# Side-chain swaps in a nanobody against a uracil-DNA glycosylase family protein

Target, a uracil-DNA glycosylase family protein or one domain of it: MDFYYPNLNNDMWRIVGLLFFGDKDHFLNDTRKAFCREQIIDFLNEKGIALFDTASSIRRLQDNASDKFLEVVQPTDIAALLRQLPECRAIVTTGQKATDTLRAQLEVEEPKVGDYAEFVFEGRAMRLYRMPSSSRAYPLALDKKAAAYRIMYQDLQMVI

Starting nanobody binder, numbered sequentially rather than by an antibody scheme: EVQLVESGGGLVQPGGSLRLSCAASDYNFKLLAMGWYRQAPGKGREFVAAILTRGRTHYADSVKGRFTISRDNSKNTVYLQMNSLRAEDTAVYYCAATKYSIFSSDYWGQGTQVTVSS

Predicted structure:
């Protein structure tokens, strides 16, 4: 799959599948050898989630080039990205490197893993959530990762 | 639905003080990030101050050291203490609330006029 978190060894889409559909394998395609890009994009559009190289932002997807796919246009300029996403109120990072990269550009305290910090961007009240890495190399079982992500999604009223 | 009502505006001389209040109609007021914004005639709305859900405050550079935002969650009210007022502080002041949710938007009051004039 040519999309974010494409590796079958990455837990991102298993966490989302478990939390929103009760099935860790919900986003696997018919052959179970790749994740289904179209199902993921439909889900992200429904939940208003945008994805970018070093951080995830929560808002509805917008198509700048064409078709079903949000592409990071300015991956190193977070302020420009946020100006293009005026309804975004939360940014989610997975792992230390993404968190450090974002904090180099924005004045926000480092959250504890599994928690958030609040900040203001150009008059807009925002949250930065820091989640455990979705990589299977990260030493945390799938259900423990999902528990941390569930708290965030419940805070944002995305999970009933 | 969040409803916001501002009060405390008025006419004041340069160097004077005013205290603005904003009453919110939401039983989960403590979960709202609250802010004050202002709009002078012929200009866009600009950020003044915010107090976030965990108590952290933020101020526009133009008001730092002169304005203080605070909140009283037991009264569902946010305040803006405005000291050392200047002519350039003349504006309509709006209270705003942010509810952190994917479908939430900002909620706005109707505004209160502050006029700083000798």
């Amino acid at each position: 799959m040519d999309f974010y978190y494409p590796n079958l060894n990455n837990d991102m889409w298993r966490i989302v599948g478990l939390l929103f559909f009760g099935d860790k394998d919900h986003f696997l395609n018919d052959t179970r050898k790749a994740f289904c890009r179209e199902q993921i994009i439909d889900f992200l559009n429904e939940k208003g989630i945008a994805l970018f190289d070093t951080a995830s932002s929560i808002r509805r997807l917008q198509d700048n080039a064409s078709d079903k796919f949000l592409e990071v246009v300015q991956p190193t300029d977070i302020a420009a990205l946020l100006r293009q996403l005026p309804e975004c109120r939360a940014i989610v990072t997975t792992g230390q490197k993404a968190t450090d990269t974002l904090r180099a550009q924005l004045e926000v305290e480092e959250p504890k893993v599994g928690d958030y910090a609040e900040f203001v961007f150009e008059g807009r009240a925002m949250r930065l959530y820091r989640m455990p890495s979705s990589s299977r190399a990260y030493p945390l079982a799938l259900d423990k990762k999902a528990a941390a992500y569930r708290i965030m999604y419940q805070d944002l009223q995305m999970v009933i | 639905e969040v409803q916001l009502v501002e009060s405390g505006g008025g006419l004041v001389q340069p160097g004077g003080s005013l205290r603005l209040s904003c009453a919110a109609s939401d039983y989960n007021f403590k979960l709202l990030a609250m802010g004050w914004y202002r709009q002078a005639p012929g200009k866009g709305r600009e950020f003044v101050a915010a107090i976030l859900t965990r108590g952290r405050t933020h101020y526009a550079d133009s008001v730092k050291g002169r304005f203080t935002i605070s909140r009283d969650n037991s009264k569902n009210t946010v305040y803006l203490q405005m000291n050392s007022l200047r002519a350039e502080d003349t504006a309509v002041y709006y209270c705003a609330a942010t509810k952190y949710s994917i479908f939430s938007s900002d909620y706005w009051g109707q505004g209160t006029q502050v006029t700083v004039s000798s």

None of these binders was made or assayed; all structures and binding effects are predictions.

Design 1. L52Q replaced a CDR2 leucine that lay against target residues E118, F119 and V120. The computed verdict was greatly reduced binding. No reliable binding pose emerged, probably because a polar amide was a poor substitute for hydrocarbon on this strand of the target.

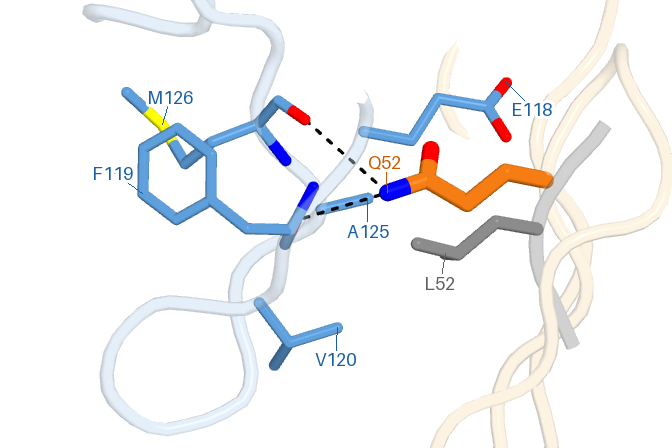
L52Q near target E118, F119 and V120, with the old side chain gray, the new one orange and target residues blue. The close-ups each come from a single predicted structure, whose polar contacts are dashed; the description keeps to bonds found in a majority of the models.

Design 2. S101L enlarged a CDR3 serine that rested on target Q157. On this prediction, the swap would make binding much weaker than in the starting design. The binder could not be placed with confidence, perhaps because the site had too little room for leucine.

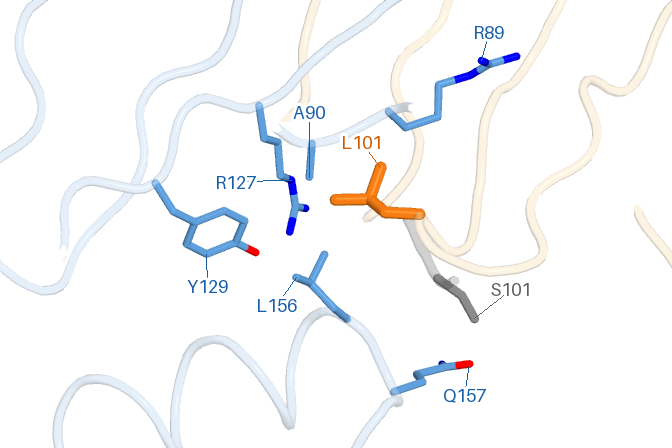
S101L with target R127, Y129, L156 and Q157.

Design 3. I102P changed a CDR3 isoleucine that touched target K47 and M158 and shared a backbone hydrogen bond with target L156. With this swap, the model suggested, the binder might well bind more avidly, and it became the best design so far. Proline kept both packing partners and added target G48, while binder F103 reached target K47. The L156 bond disappeared, along with binder Y100's bond to the target M126 backbone and binder R56's packing against target E109. Proline restricts backbone rotation, so it may have held the loop in a shape that outweighed those losses.

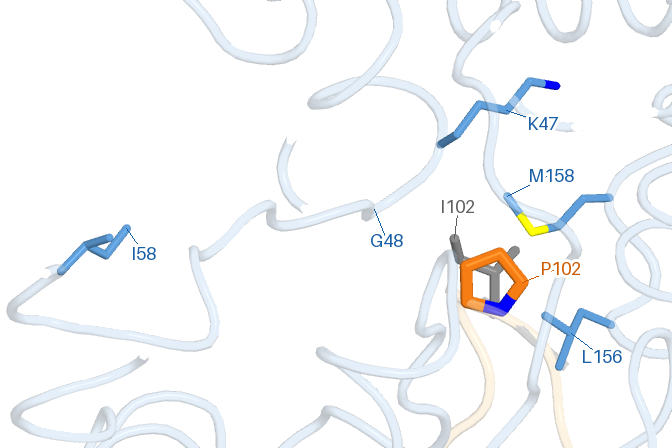
I102P with target K47, G48, L156 and M158.

Design 4. Y100I/S101F/P102Q altered three consecutive CDR3 residues. On the target, the tyrosine had covered R89, A125, M126 and R127, the serine Q157, and the proline K47, G48 and M158. The combination seemed to diminish predicted affinity sharply relative to the I102P design, leaving no dependable pose. No single swap could be blamed, although a bulky residue at 101 echoed design 2.

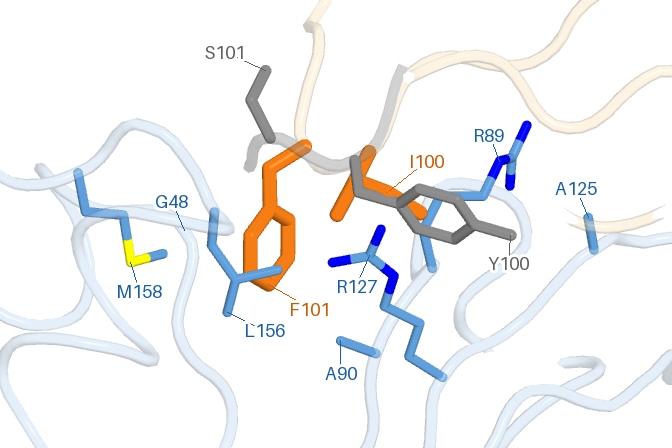
Y100I and S101F with target R89, A125, R127 and L156.

Design 5. Y100D alone removed the CDR3 ring lying across target R89, A125, M126 and R127. The variant's modelled engagement with the target fell far below that of the best design so far, and its position became uncertain. A negative charge might seem to suit two arginines, but short aspartate probably could not replace the broad surface of a ring.

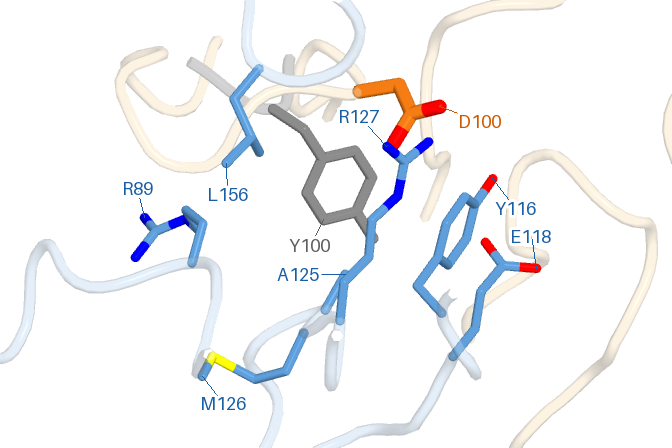
Y100D laid onto the earlier design's pose, with target R89, A125, M126 and R127.

Design 6. L52Y put tyrosine in place of the CDR2 leucine, which now touched target A125 as well as E118, F119 and V120. This swap strongly disfavored predicted binding, and the I102P design stayed ahead. No credible complex was found; either the ring's bulk or its hydroxyl might have been responsible.

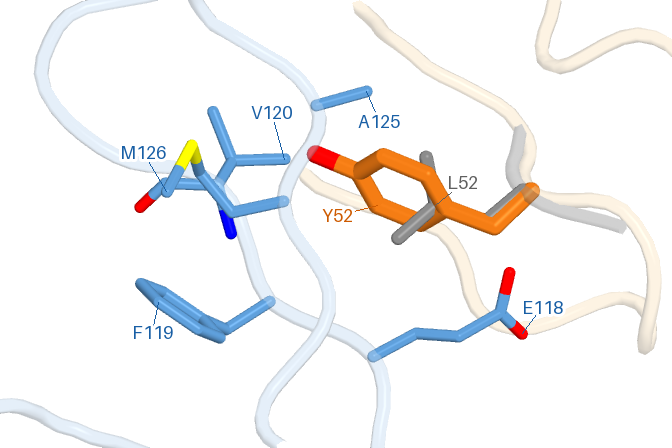
L52Y laid onto the earlier design's pose, with target E118, F119, V120 and A125.

Design 7. L52F replaced the same leucine, against the same four target residues, with phenylalanine. The computed verdict was improved binding, and L52F joined I102P in the best design so far. The ring kept all four contacts. Binder T53 gained a hydrogen bond to target Y116, and binder Y100 gained bonds to target A125 and Q157. Binder T53 and R54 lost their backbone bonds to target E118, and binder H58 left target F119. Since phenylalanine is tyrosine without the hydroxyl, the trouble in design 6 was probably that group. Together with L52Q, this suggested a site that preferred a wholly nonpolar side chain.

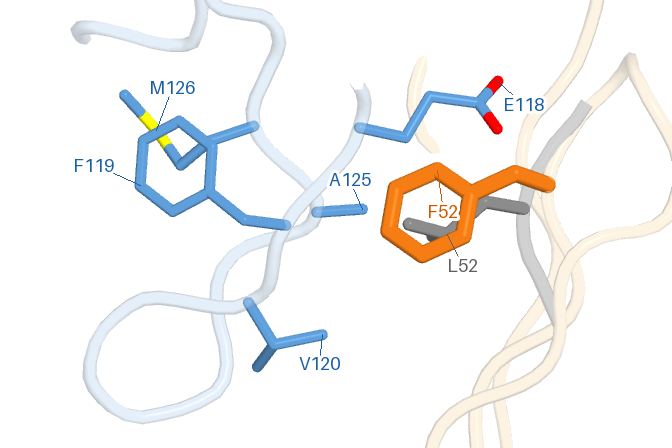
L52F with target E118, F119, V120 and A125.

Design 8. F52I/R54N/P102N changed the new phenylalanine, the CDR3 proline then touching target M158, and a CDR2 arginine. That arginine formed a salt bridge with target D115 and both packed against and hydrogen-bonded to target Y116. On this prediction, the swaps would make binding far weaker than in the best design so far. The model gave no trustworthy pose. Undoing two earlier gains and removing a charge pair could each have contributed.

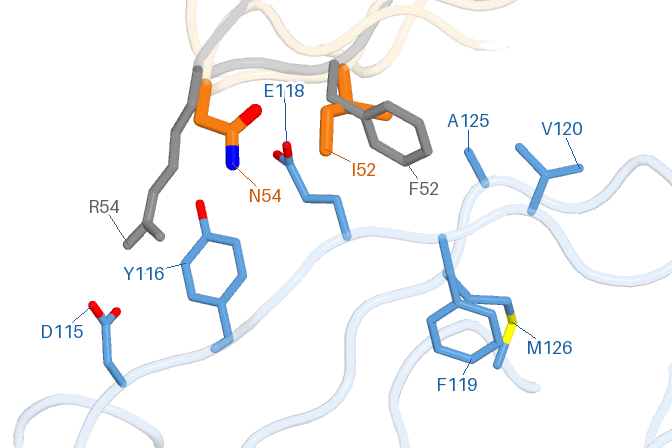
F52I and R54N laid onto the earlier design's pose, with target D115, Y116, E118, F119 and V120.

Design 9. S104T added a methyl group to a CDR3 serine that only grazed target E87. With it, the binder was expected to bind about as before, and the swap was not kept. Threonine brushed target E87 and R89, contacts apparently too marginal to matter.

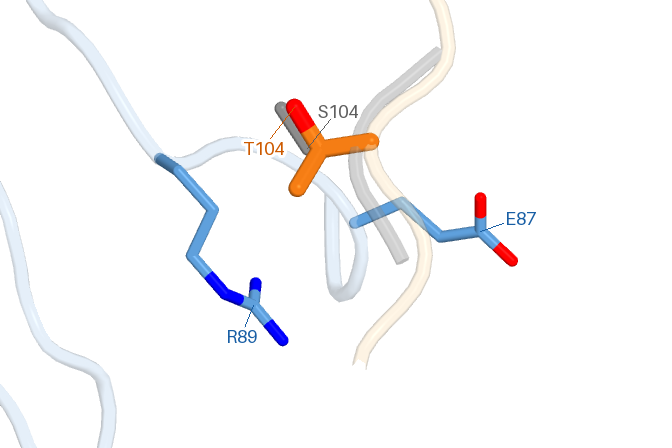
S104T with target E87 and R89.

Design 10. R56Y/Y100K/S104K replaced the CDR2 arginine paired with target E109, the marginal serine, and the CDR3 tyrosine. The tyrosine had packed against target R89, A125 and R127 and hydrogen-bonded to A125 and Q157. The set seemed to diminish computed affinity severely relative to the best design so far. No convincing placement remained. A lost salt bridge, a lost ring and new positive charges near target arginines were all plausible causes.

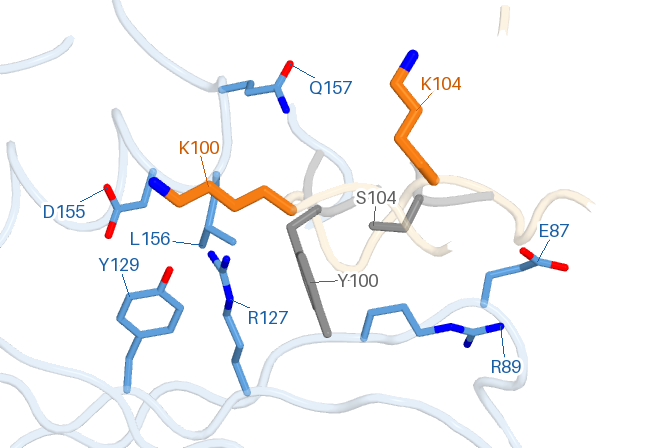
Y100K and S104K laid onto the earlier design's pose, with target E87, R89, R127 and Q157.

Design 11. R54K/Y100E/P102L exchanged the CDR2 arginine on target D115 and Y116, the same CDR3 tyrosine, and the proline beside target M158. The variant's predicted engagement faded drastically against the best design so far, with no reliable pose. Lysine preserved the charge at 54, but its effect could not be separated from the others. Glutamate at 100 may have shared aspartate's shortcoming as a replacement for a ring.

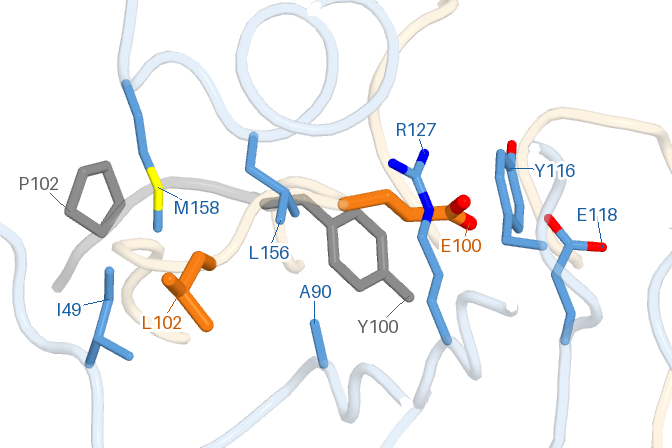
Y100E and P102L laid onto the earlier design's pose, with target E118, R127, L156 and M158.

Design 12. A33H/T98A/D106W changed a CDR1 alanine just within reach of target A125 and two CDR3 residues at target R89, a threonine resting on it and an aspartate salt-bridged to it. These swaps heavily disfavored modelled binding and were dropped. The binder had no well-defined position. Removing two partners of R89 may have mattered, as may the added bulk of histidine or tryptophan.

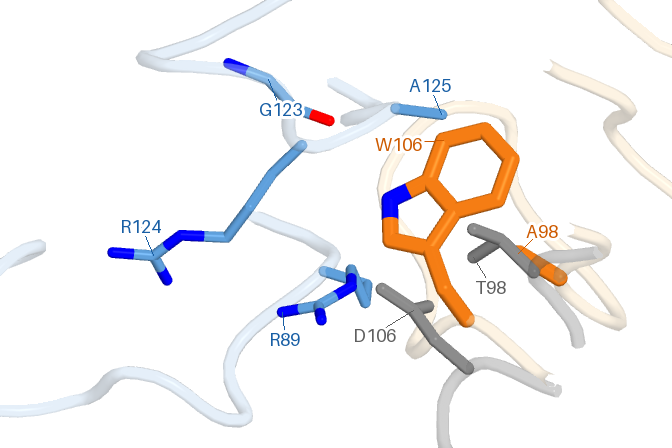
D106W and T98A laid onto the earlier design's pose, with target R89, R124 and A125.

Design 13. S101G removed the CDR3 side chain that lay against target Q157. The computed verdict was reduced binding, so serine stayed. Glycine no longer packed on Q157 and only skimmed target L156; it may also have loosened the loop. With leucine unfavorable too, the position appeared to need a side chain, but a small one.

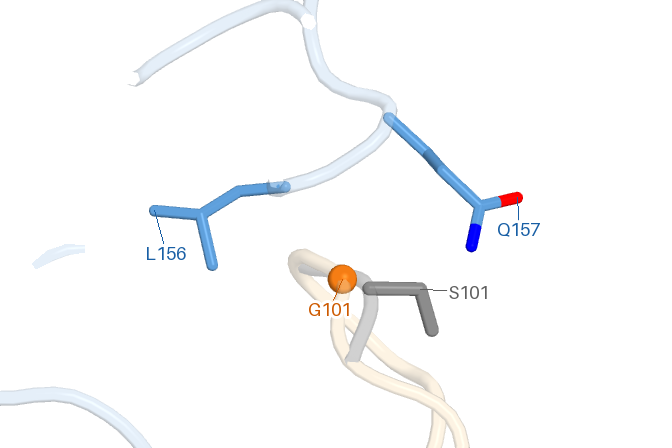
S101G with target L156 and Q157.

Design 14. K99T/F103G/D106T altered three CDR3 residues. The lysine had scarcely reached target Q157, the phenylalanine lay against target E46, K47 and G48, and the aspartate paired with target R89. On this prediction, binding would be weaker than in the best design so far. Binder T99 grazed target R89, G103 made only faint contact with target K68, and T106 hydrogen-bonded to R89. Binder R56 and T98 gained packing on target E109 and A125 respectively, while binder Y100 lost its bond to Q157. These gains probably did not offset the missing ring and salt bridge.

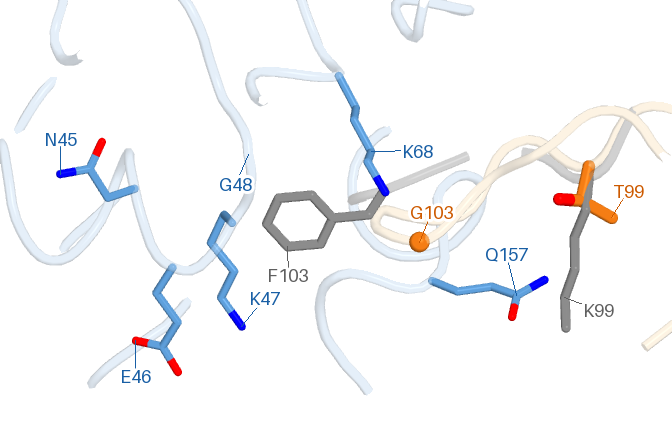
F103G and K99T with target E46, K47, G48, K68 and Q157.

Design 15. A33F/T98I/Y100F changed the CDR1 alanine near target A125, the CDR3 threonine on target R89, and the CDR3 tyrosine spanning target R89, A125 and R127. With these swaps, the model indicated, the binder might well bind more avidly than the L52F/I102P design, and all three were kept. All three new side chains touched target A125; F33 also met target E118, and F100 covered target R89, M126 and R127. Binder T53 exchanged its bond to target Y116 for one to R127 and regained its backbone bond to E118, and binder R56 packed against target E109. Binder Y37 left target G123, and binder F52 left A125. A nonpolar cluster around A125 could explain the gain, though no swap could be credited alone.

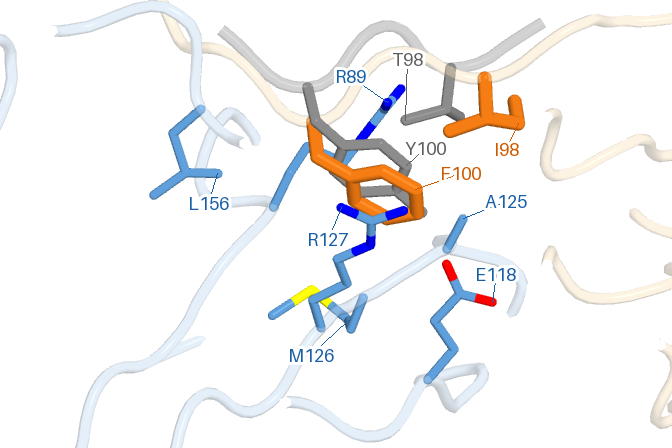
Y100F and T98I with target R89, E118, A125, M126 and R127.

The best design overall carried A33F/L52F/T98I/Y100F/I102P. Its predicted binding was far better than that of the start, although the modelled interface was only moderately certain.

Final binder: EVQLVESGGGLVQPGGSLRLSCAASDYNFKLLFMGWYRQAPGKGREFVAAIFTRGRTHYADSVKGRFTISRDNSKNTVYLQMNSLRAEDTAVYYCAAIKFSPFSSDYWGQGTQVTVSS

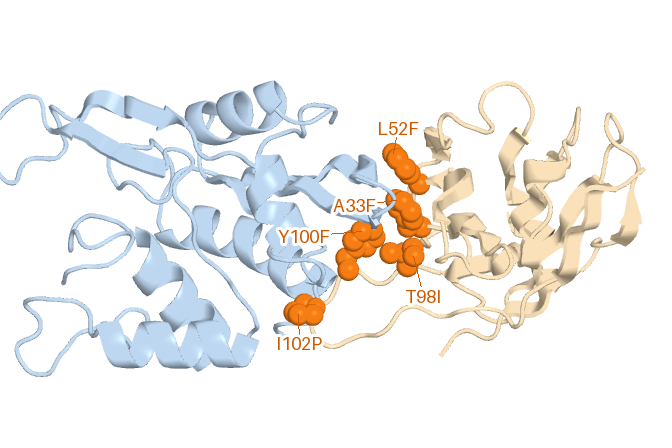
The final complex, with the target pale blue, the binder pale orange and side chains that differ from the start as orange spheres.

The predictions favored nonpolar side chains over two stretches of the target. Against target E118 to V120, binder position 52 did best with phenylalanine, flanked by F47 and H58 on V120. Around target A125 to R127, they favored an aromatic ring at binder position 100, with F33 and I98 supported only as a group with F100. Beside target L156 to M158 and K47, the preferred CDR3 had a small serine at 101 and proline at 102, and retained F103.

The best design also kept binder T53 hydrogen-bonded to target E118, and three salt bridges: binder R54 to target D115, R56 to E109, and D106 to R89. Those charged binder residues were changed only in combinations, so their individual worth remained uncertain. The predictions argued against glutamine or tyrosine at binder position 52, against trading the ring at 100 for a charge, and against either bulk or glycine at 101.